The surface covered by this antibody Fv lay on a STAS domain-containing protein from an unclassified Amycolatopsis. It was largely helical, with a hydrophobic patch bordered by acidic and basic side chains. All structures and binding outcomes described here were computed, and none has been checked by experiment.

Target sequence, possibly one domain of the protein: MARSFKNIDTSGRSSLAVETRHPRPGQALVMVGGEVDLATAPRLADEVNALCRTPHHSVVVDLSGVNFLSVRGIAVLLSLQRHCREASTELSLIFSPAVRRILERLDSSEFFATSELLRPAPMRTGPSCRA

Starting Fv: VH: QVQLVQSGAEVKKPGSSVKVSCKASGYTIKHSFMHWVRQAPGQGLEWIGYILAIVSYTEYNQKFKDKATITADESTNTAYMELSSLRSEDTAVYYCARLSSDYGYWGQGTLVTVSS VL: DIQMTQSPSTLSASVGDRVTITCSASSSRIKVHWYQQKPGKAPKLLIYTNSNRASGVPARFSGSGSGTEFTLTISSLQPDDFATYYCHQSRYGLFTFGQGTKVEVK

A model of the two together, with the target as the first chain:
Amino acid sequence: MARSFKNIDTSGRSSLAVETRHPRPGQALVMVGGEVDLATAPRLADEVNALCRTPHHSVVVDLSGVNFLSVRGIAVLLSLQRHCREASTELSLIFSPAVRRILERLDSSEFFATSELLRPAPMRTGPSCRA
Amino acid sequence: QVQLVQSGAEVKKPGSSVKVSCKASGYTIKHSFMHWVRQAPGQGLEWIGYILAIVSYTEYNQKFKDKATITADESTNTAYMELSSLRSEDTAVYYCARLSSDYGYWGQGTLVTVSS
Amino acid sequence: DIQMTQSPSTLSASVGDRVTITCSASSSRIKVHWYQQKPGKAPKLLIYTNSNRASGVPARFSGSGSGTEFTLTISSLQPDDFATYYCHQSRYGLFTFGQGTKVEVK
Repeated sequence: MARSFKNIDTSGRSSLAVETRHPRPGQALVMVGGEVDLATAPRLADEVNALCRTPHHSVVVDLSGVNFLSVRGIAVLLSLQRHCREASTELSLIFSPAVRRILERLDSSEFFATSELLRPAPMRTGPSCRA
Repeated sequence: QVQLVQSGAEVKKPGSSVKVSCKASGYTIKHSFMHWVRQAPGQGLEWIGYILAIVSYTEYNQKFKDKATITADESTNTAYMELSSLRSEDTAVYYCARLSSDYGYWGQGTLVTVSS
Repeated sequence: DIQMTQSPSTLSASVGDRVTITCSASSSRIKVHWYQQKPGKAPKLLIYTNSNRASGVPARFSGSGSGTEFTLTISSLQPDDFATYYCHQSRYGLFTFGQGTKVEVK
């Protein structure tokens, strides 16, 4: 159960779910679901900042469950990518189709290290967590 | 029609600074990236950096981190680049640009000449 | 971080020639874009994402390549094509241009 990101639904429709796991030493998996909007982006930033306080050799951020990503959410991901680059941490991002369209609209689709091995169409299509 | 109009040419002395403006029309810069690129006489294109205006997020080419400061004013739809501690090697045409995978809009360029 | 090396630096050609310019990247998993620049003018996008022609670009321009090797080809050089060509990539939000290839009259 993901306790690190209990979100309060302020609108009755949008929410953010963030769960961070450490499947192996030096590896982090951040699973994100729902909407990263003006109200929820700060919570994602808090989780990312906490992650960056300890060293990792690899980080995977799974956004396949995200159906909206604001410009402020994009800035959070850019900051994570900069941190990983400076720390020599391998970063992989997994985008939903909705997020990919948003990044293309905002001229930033090429800015990010995406996983080239994944076409996750059937595996994660809604809110879900891995334990 | 997207258009980027830059401030006029500048002649500067070594040690001074210059601030180049880039006014956008046909779109709002608030939610997009604005890039700066330079080209010294007879040389190739060098990327300086970008700003994402709404959150003032900047990224710089390491070569220019201590030389250039990129800012934006959303109310006037204008991006700025300031170059400090000018040297003769900073003589170049400076471009602003909005770059995407499938299009590129460039300003007309601003010649900055650093001499005597 | 990613270096882009163009070859040749200068190329002399005649109208009608097939012209090939190459761009080598220091890392794979990038997408390459090609720009044309004429003296005194801003660069103009020709080819995006390795092989797609930008709007209004004549069919004689084509791009190909993958991995670390990318090519811009002009199938039959026209008088308007004498210019300098740059490859470019933007992975990680860090933009890199090749050093340029000047195509000039033989």

Residues are numbered sequentially along each chain, without an antibody numbering scheme. Each variant was compared with the parent sequence, meaning the best design up to that point.

## Variant 1: heavy-chain Y57F and E59R

In CDR-H2, heavy-chain Tyr57 lay against target Leu78 and Arg82, hydrogen bonding to the former's backbone and to the arginine. Heavy-chain Glu59 formed salt bridges with target Arg82 and Arg85.

Predicted affinity was far lower, and the parent was kept. The variant could not be placed reliably on the target, so its contacts are unknown. Losing the tyrosine hydroxyl and putting a positive charge opposite the target's arginines were both plausible causes.

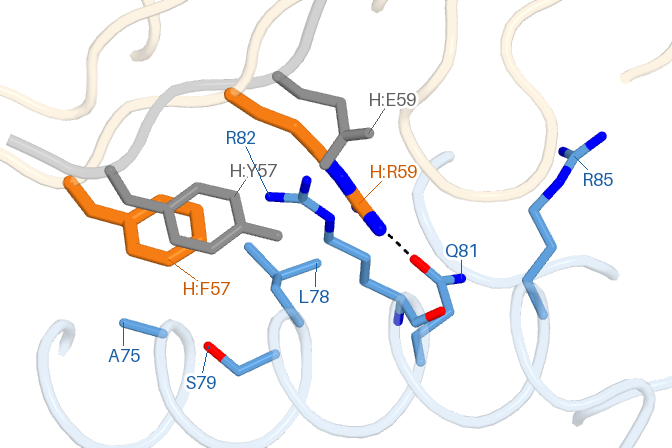
Heavy-chain Y57F and E59R near target Leu78, Arg82 and Arg85, with old side chains gray, new ones orange and target residues blue. Dashes in these pictures mark polar contacts in a single prediction; the text follows the consensus of the predictions, so the two can differ.

## Variant 2: heavy-chain H31L and S101R

Heavy-chain His31 in CDR-H1 only grazed target Val71 and Leu106, while heavy-chain Ser101 in CDR-H3 just reached target Glu110.

Predicted binding was improved, and this variant became the parent. Leu31 settled against target Val71, and Arg101 lay along target Glu110 and formed a salt bridge with target Glu104. Each substitution matched its surroundings, nonpolar to nonpolar and positive to negative, so either could have contributed.

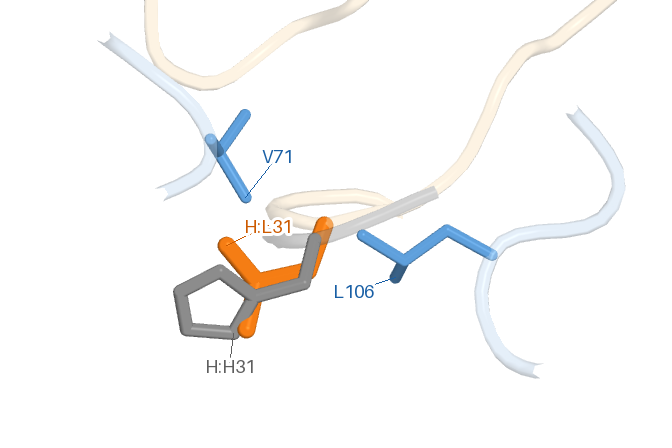
Heavy-chain H31L beside target Val71 and Leu106.

## Variant 3: heavy-chain L31F and R101L

These substitutions replaced heavy-chain Leu31, which touched target Val71, and heavy-chain Arg101, which engaged target Glu104 and Glu110.

The variant underperformed in silico and was dropped. Phe31 made only glancing contact with target Val71 and Leu106. Leu101 still touched target Glu110 but could not form the salt bridge, and light-chain Tyr92 lost a backbone hydrogen bond to target Arg85. Looser packing, lost charge pairing or both may have been responsible.

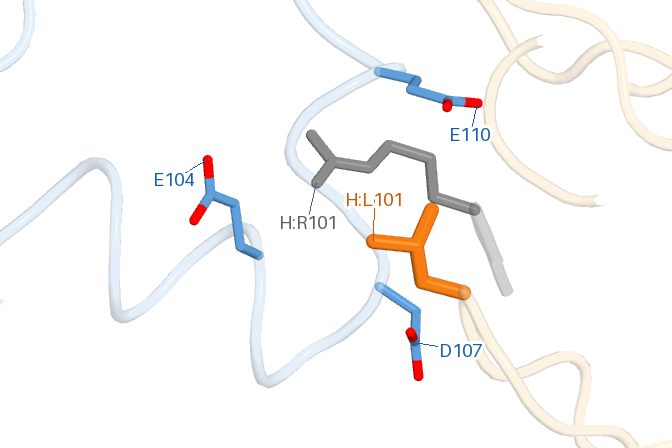
Heavy-chain R101L near target Glu104, Asp107 and Glu110.

## Variant 4: heavy-chain F33P and light-chain F95L

Heavy-chain Phe33 in CDR-H1 contacted target Leu78, Ser108 and Phe111. Light-chain Phe95 in CDR-L3 also rested against target Phe111.

Predicted affinity was higher, and both substitutions were carried forward. The binder shifted, with Pro33 against target Asp107 and Phe111 and Leu95 only brushing Phe111. Heavy-chain Ser32 gained a hydrogen bond to target Asp107, and heavy-chain Leu31 and Ile54 met target Leu106. In exchange, heavy-chain Leu31 and Leu52 left target Val71, and heavy-chain Val55 left target Arg72. Smaller side chains may have allowed the Fv to seat more favorably.

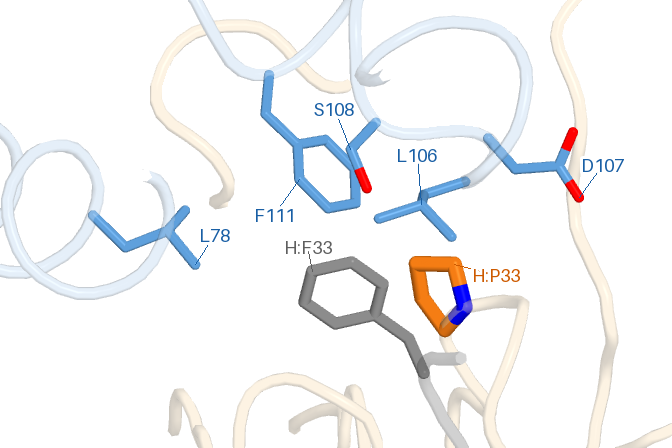
Heavy-chain F33P among target Leu78, Leu106, Asp107, Ser108 and Phe111.

## Variant 5: heavy-chain P33T and Y57W

Heavy-chain Pro33 touched target Asp107 and Phe111, and heavy-chain Tyr57 retained its packing and hydrogen bonds at target Leu78 and Arg82.

Predicted binding was essentially unchanged, so the parent stayed. Thr33 contacted target Phe111 and hydrogen bonded to the backbone of target Leu106. Trp57 spread over target Leu78, Ser79 and Arg82 without the tyrosine's hydrogen bonds. Heavy-chain Leu31 lost target Leu106, and light-chain Ser90 lost its hydrogen bond to target Glu110. Gains and losses may have canceled.

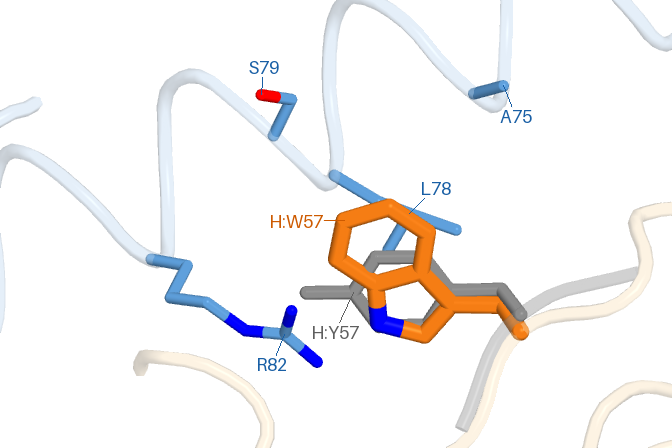
Heavy-chain Y57W beside target Leu78, Ser79 and Arg82.

## Variant 6: heavy-chain Y57W and light-chain R91Y

Heavy-chain Tyr57, at target Leu78 and Arg82, was again replaced. Light-chain Arg91 in CDR-L3, originally paired with target Glu116, by now lay against target Ala113.

This combination outperformed the parent in silico and replaced it. Trp57 again covered target Leu78, Ser79 and Arg82, while Tyr91 contacted target Phe112 as well as Ala113. Light-chain Arg29 gained a hydrogen bond to the backbone of target Leu91, although light-chain Ser90 lost its bond to target Glu110. Broader aromatic packing was a possible explanation, but neither substitution was tested alone.

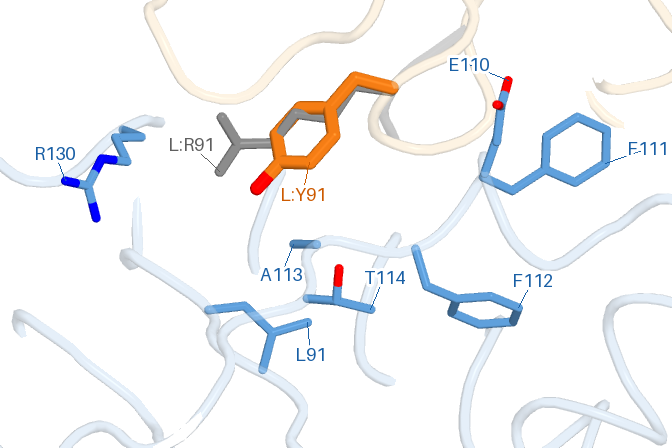
Light-chain R91Y near target Phe111, Phe112 and Ala113.

## Variant 7: heavy-chain S100P and light-chain R29H

Heavy-chain Ser100 hydrogen bonded to target Asp107. Light-chain Arg29 in CDR-L1 hydrogen bonded to target Ser92 and the backbones of target Leu91 and Thr114.

The pair was predicted to be tolerated but was not adopted. Pro100 touched target Asp107 without a hydrogen bond, heavy-chain Tyr103 also lost its bond there, and His29 made no lasting contact. These polar interactions apparently added little, perhaps because water could replace them.

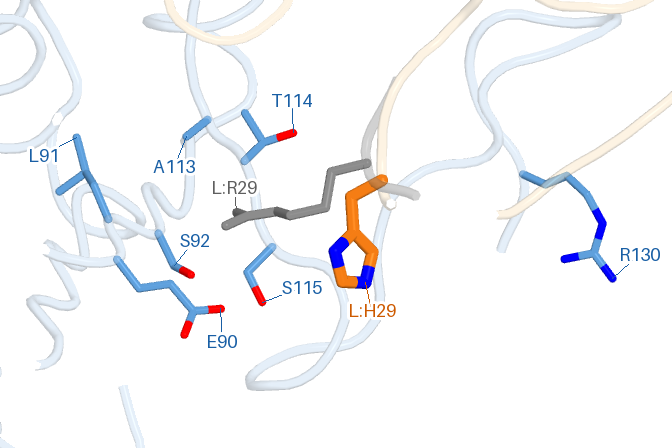
Light-chain R29H near target Leu91, Ser92 and Thr114.

## Variant 8: light-chain S28H and G93I

Light-chain Ser28 had no stable partner on the target. Light-chain Gly93 in CDR-L3 shared a backbone-to-backbone hydrogen bond with target Phe111.

Predicted binding was reduced, and the parent was retained. His28 skimmed target Glu90, while Ile93 pressed against target Gln81 and Phe111 without the backbone bond. Light-chain Ser90 lost contact with target Phe111, and light-chain Tyr92 lost both target Ala113 and its backbone bond to target Arg85. A branched side chain probably disturbed this close-fitting loop, though a cost from His28 could not be excluded.

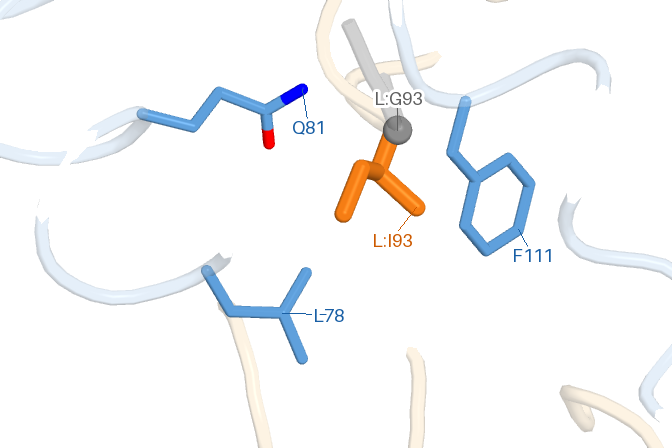
Light-chain G93I beside target Leu78, Gln81 and Phe111.

## Variant 9: heavy-chain S32A and light-chain Y91F

Each substitution removed a hydroxyl. Heavy-chain Ser32 hydrogen bonded to target Asp107, and light-chain Tyr91 lay against target Phe112 and Ala113.

Predicted affinity stayed about level, leaving the parent in place. Ala32 still touched target Asp107, Phe91 kept only target Ala113, and heavy-chain Ile54 lost target Leu106. Neither hydroxyl appeared essential.

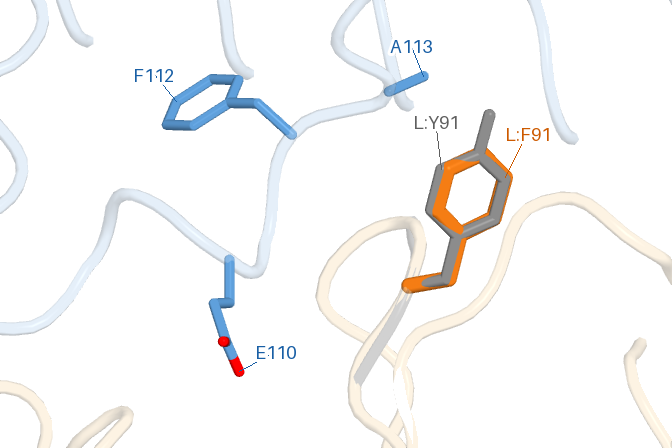
Light-chain Y91F near target Glu110, Phe112 and Ala113, with the old binder laid onto the new pose.

## Variant 10: light-chain S27A and S28D

Neither of these light-chain CDR-L1 serines touched the target consistently.

The substitutions were neutral in silico and were set aside. Both new residues likewise found no partner, which probably explained the result. Elsewhere, light-chain Thr49 gained a hydrogen bond to target Glu110, and light-chain Arg29 lost its bond to the target Leu91 backbone.

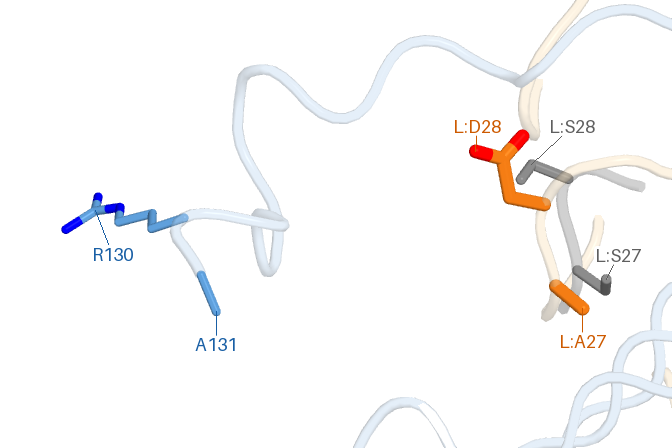
Light-chain S27A and S28D with target Arg130 and Ala131.

## Variant 11: heavy-chain S100A and light-chain Y91R

Heavy-chain Ser100 hydrogen bonded to target Asp107. Light-chain Tyr91, which contacted target Phe112 and Ala113, was returned to arginine.

Predicted binding was unchanged, as was the parent. Ala100 kept a nonpolar contact with target Asp107, and Arg91 touched target Ala113. Light-chain Arg29 lost its bond to target Leu91, and light-chain Tyr92 no longer lay against target Arg85. Tolerance of this reversion cautioned against crediting Tyr91 alone for the gain in variant 6.

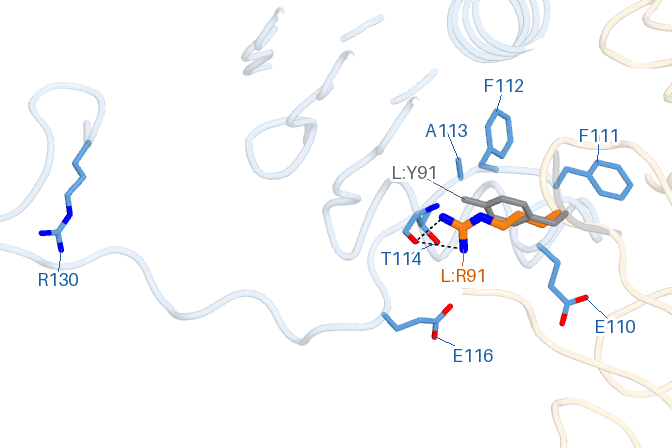
Light-chain Y91R near target Phe112, Ala113 and Glu116.

## Variant 12: light-chain Y91W and L94W

In CDR-L3, light-chain Tyr91 covered target Phe112 and Ala113, and light-chain Leu94 leaned on target Arg85.

The pair was predicted to be damaging and was discarded. Trp91 left its predecessor's partners and only grazed target Arg85, while Trp94 maintained contact with that arginine. The combined bulk may have been too much for this loop.

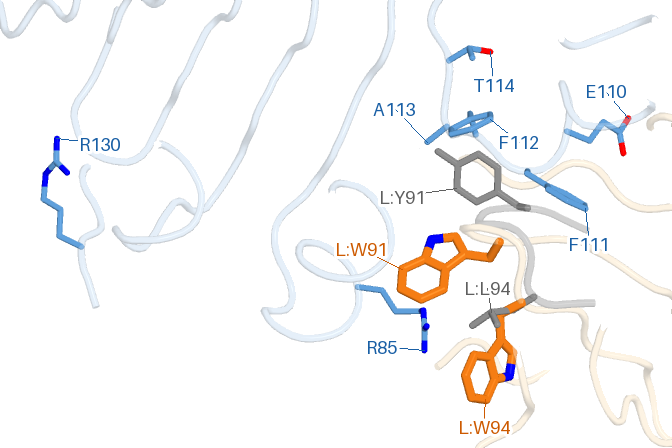
Light-chain Y91W and L94W near target Arg85, Phe112 and Ala113.

## Variant 13: heavy-chain I54L and T58I

In CDR-H2, heavy-chain Ile54 contacted target Val71 and Leu106, and heavy-chain Thr58 hydrogen bonded through its backbone to target Arg82.

The variant roughly matched the parent in silico and was not kept. All these contacts survived, plausibly because leucine offered similar nonpolar bulk and the backbone bond needed no particular side chain.

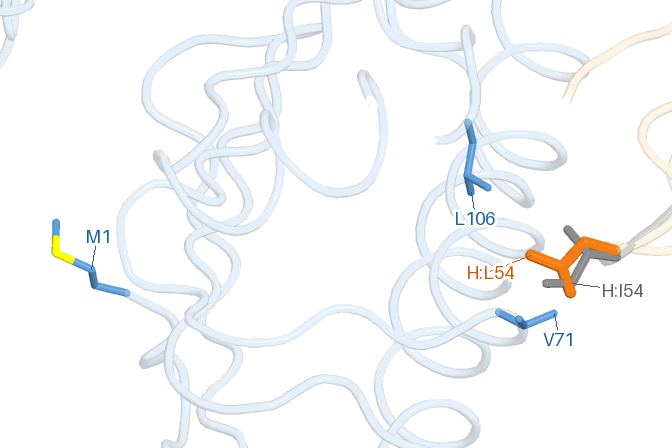
Heavy-chain I54L beside target Val71 and Leu106.

## Variant 14: light-chain R29V and L94V

Light-chain Arg29 hydrogen bonded to target Leu91, Ser92 and Thr114, and light-chain Leu94 touched target Arg85.

Predicted affinity hardly moved, and the parent stood. Val94 still reached target Arg85, whereas Val29 made no persistent contact. As in variant 7, the arginine's hydrogen bonds seemed dispensable.

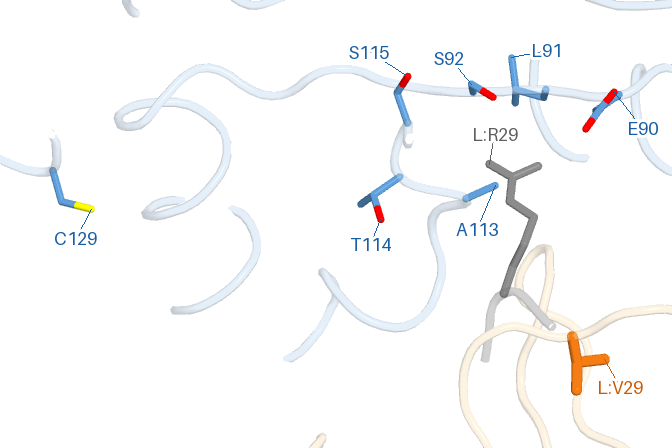
Light-chain R29V near target Leu91, Ser92 and Thr114.

## The resulting design

Variant 6 was the best overall, with a confidently modeled interface and far higher predicted affinity than the starting Fv. It carried heavy-chain H31L, F33P, Y57W and S101R, and light-chain R91Y and F95L.

Final Fv: VH: QVQLVQSGAEVKKPGSSVKVSCKASGYTIKLSPMHWVRQAPGQGLEWIGYILAIVSWTEYNQKFKDKATITADESTNTAYMELSSLRSEDTAVYYCARLSRDYGYWGQGTLVTVSS VL: DIQMTQSPSTLSASVGDRVTITCSASSSRIKVHWYQQKPGKAPKLLIYTNSNRASGVPARFSGSGSGTEFTLTISSLQPDDFATYYCHQSYYGLLTFGQGTKVEVK

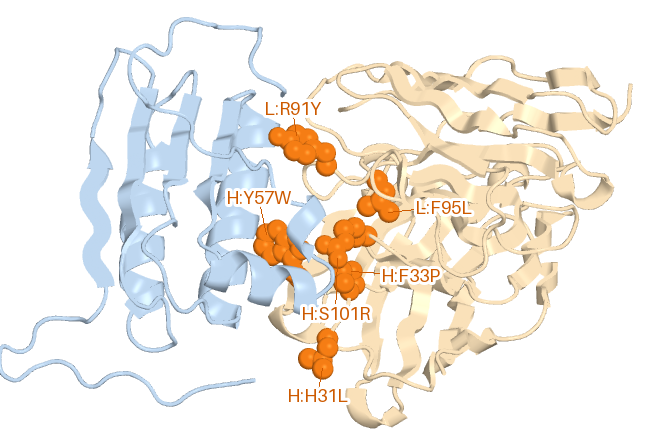
The final complex, with the target pale blue, the binder pale orange and side chains that differ from the start as orange spheres.

The predictions favored enclosing target Phe111 with heavy-chain Pro33, His35 and Tyr50 and a close-fitting CDR-L3, where light-chain Tyr92 and Gly93 supplied backbone hydrogen bonds. Aliphatic side chains at heavy-chain 31, 54 and 55 suited the patch around target Val71 and Leu106, and a large aromatic at heavy-chain 57 suited target Leu78 and Arg82.

They also favored complementary charges: heavy-chain Glu59 opposite target Arg82 and Arg85, heavy-chain Arg98 opposite target Asp107, and heavy-chain Arg101 beside target Glu110, although its salt bridge to target Glu104 was absent from the final model. Light-chain 27 to 29 and heavy-chain 32 and 100 appeared permissive.

Because substitutions came in pairs, the warnings remained inferences. The predictions argued against a positive charge at heavy-chain 59, phenylalanine at heavy-chain 31 combined with leucine at 101, a bulky replacement for light-chain Gly93, and tryptophans together at light-chain 91 and 94.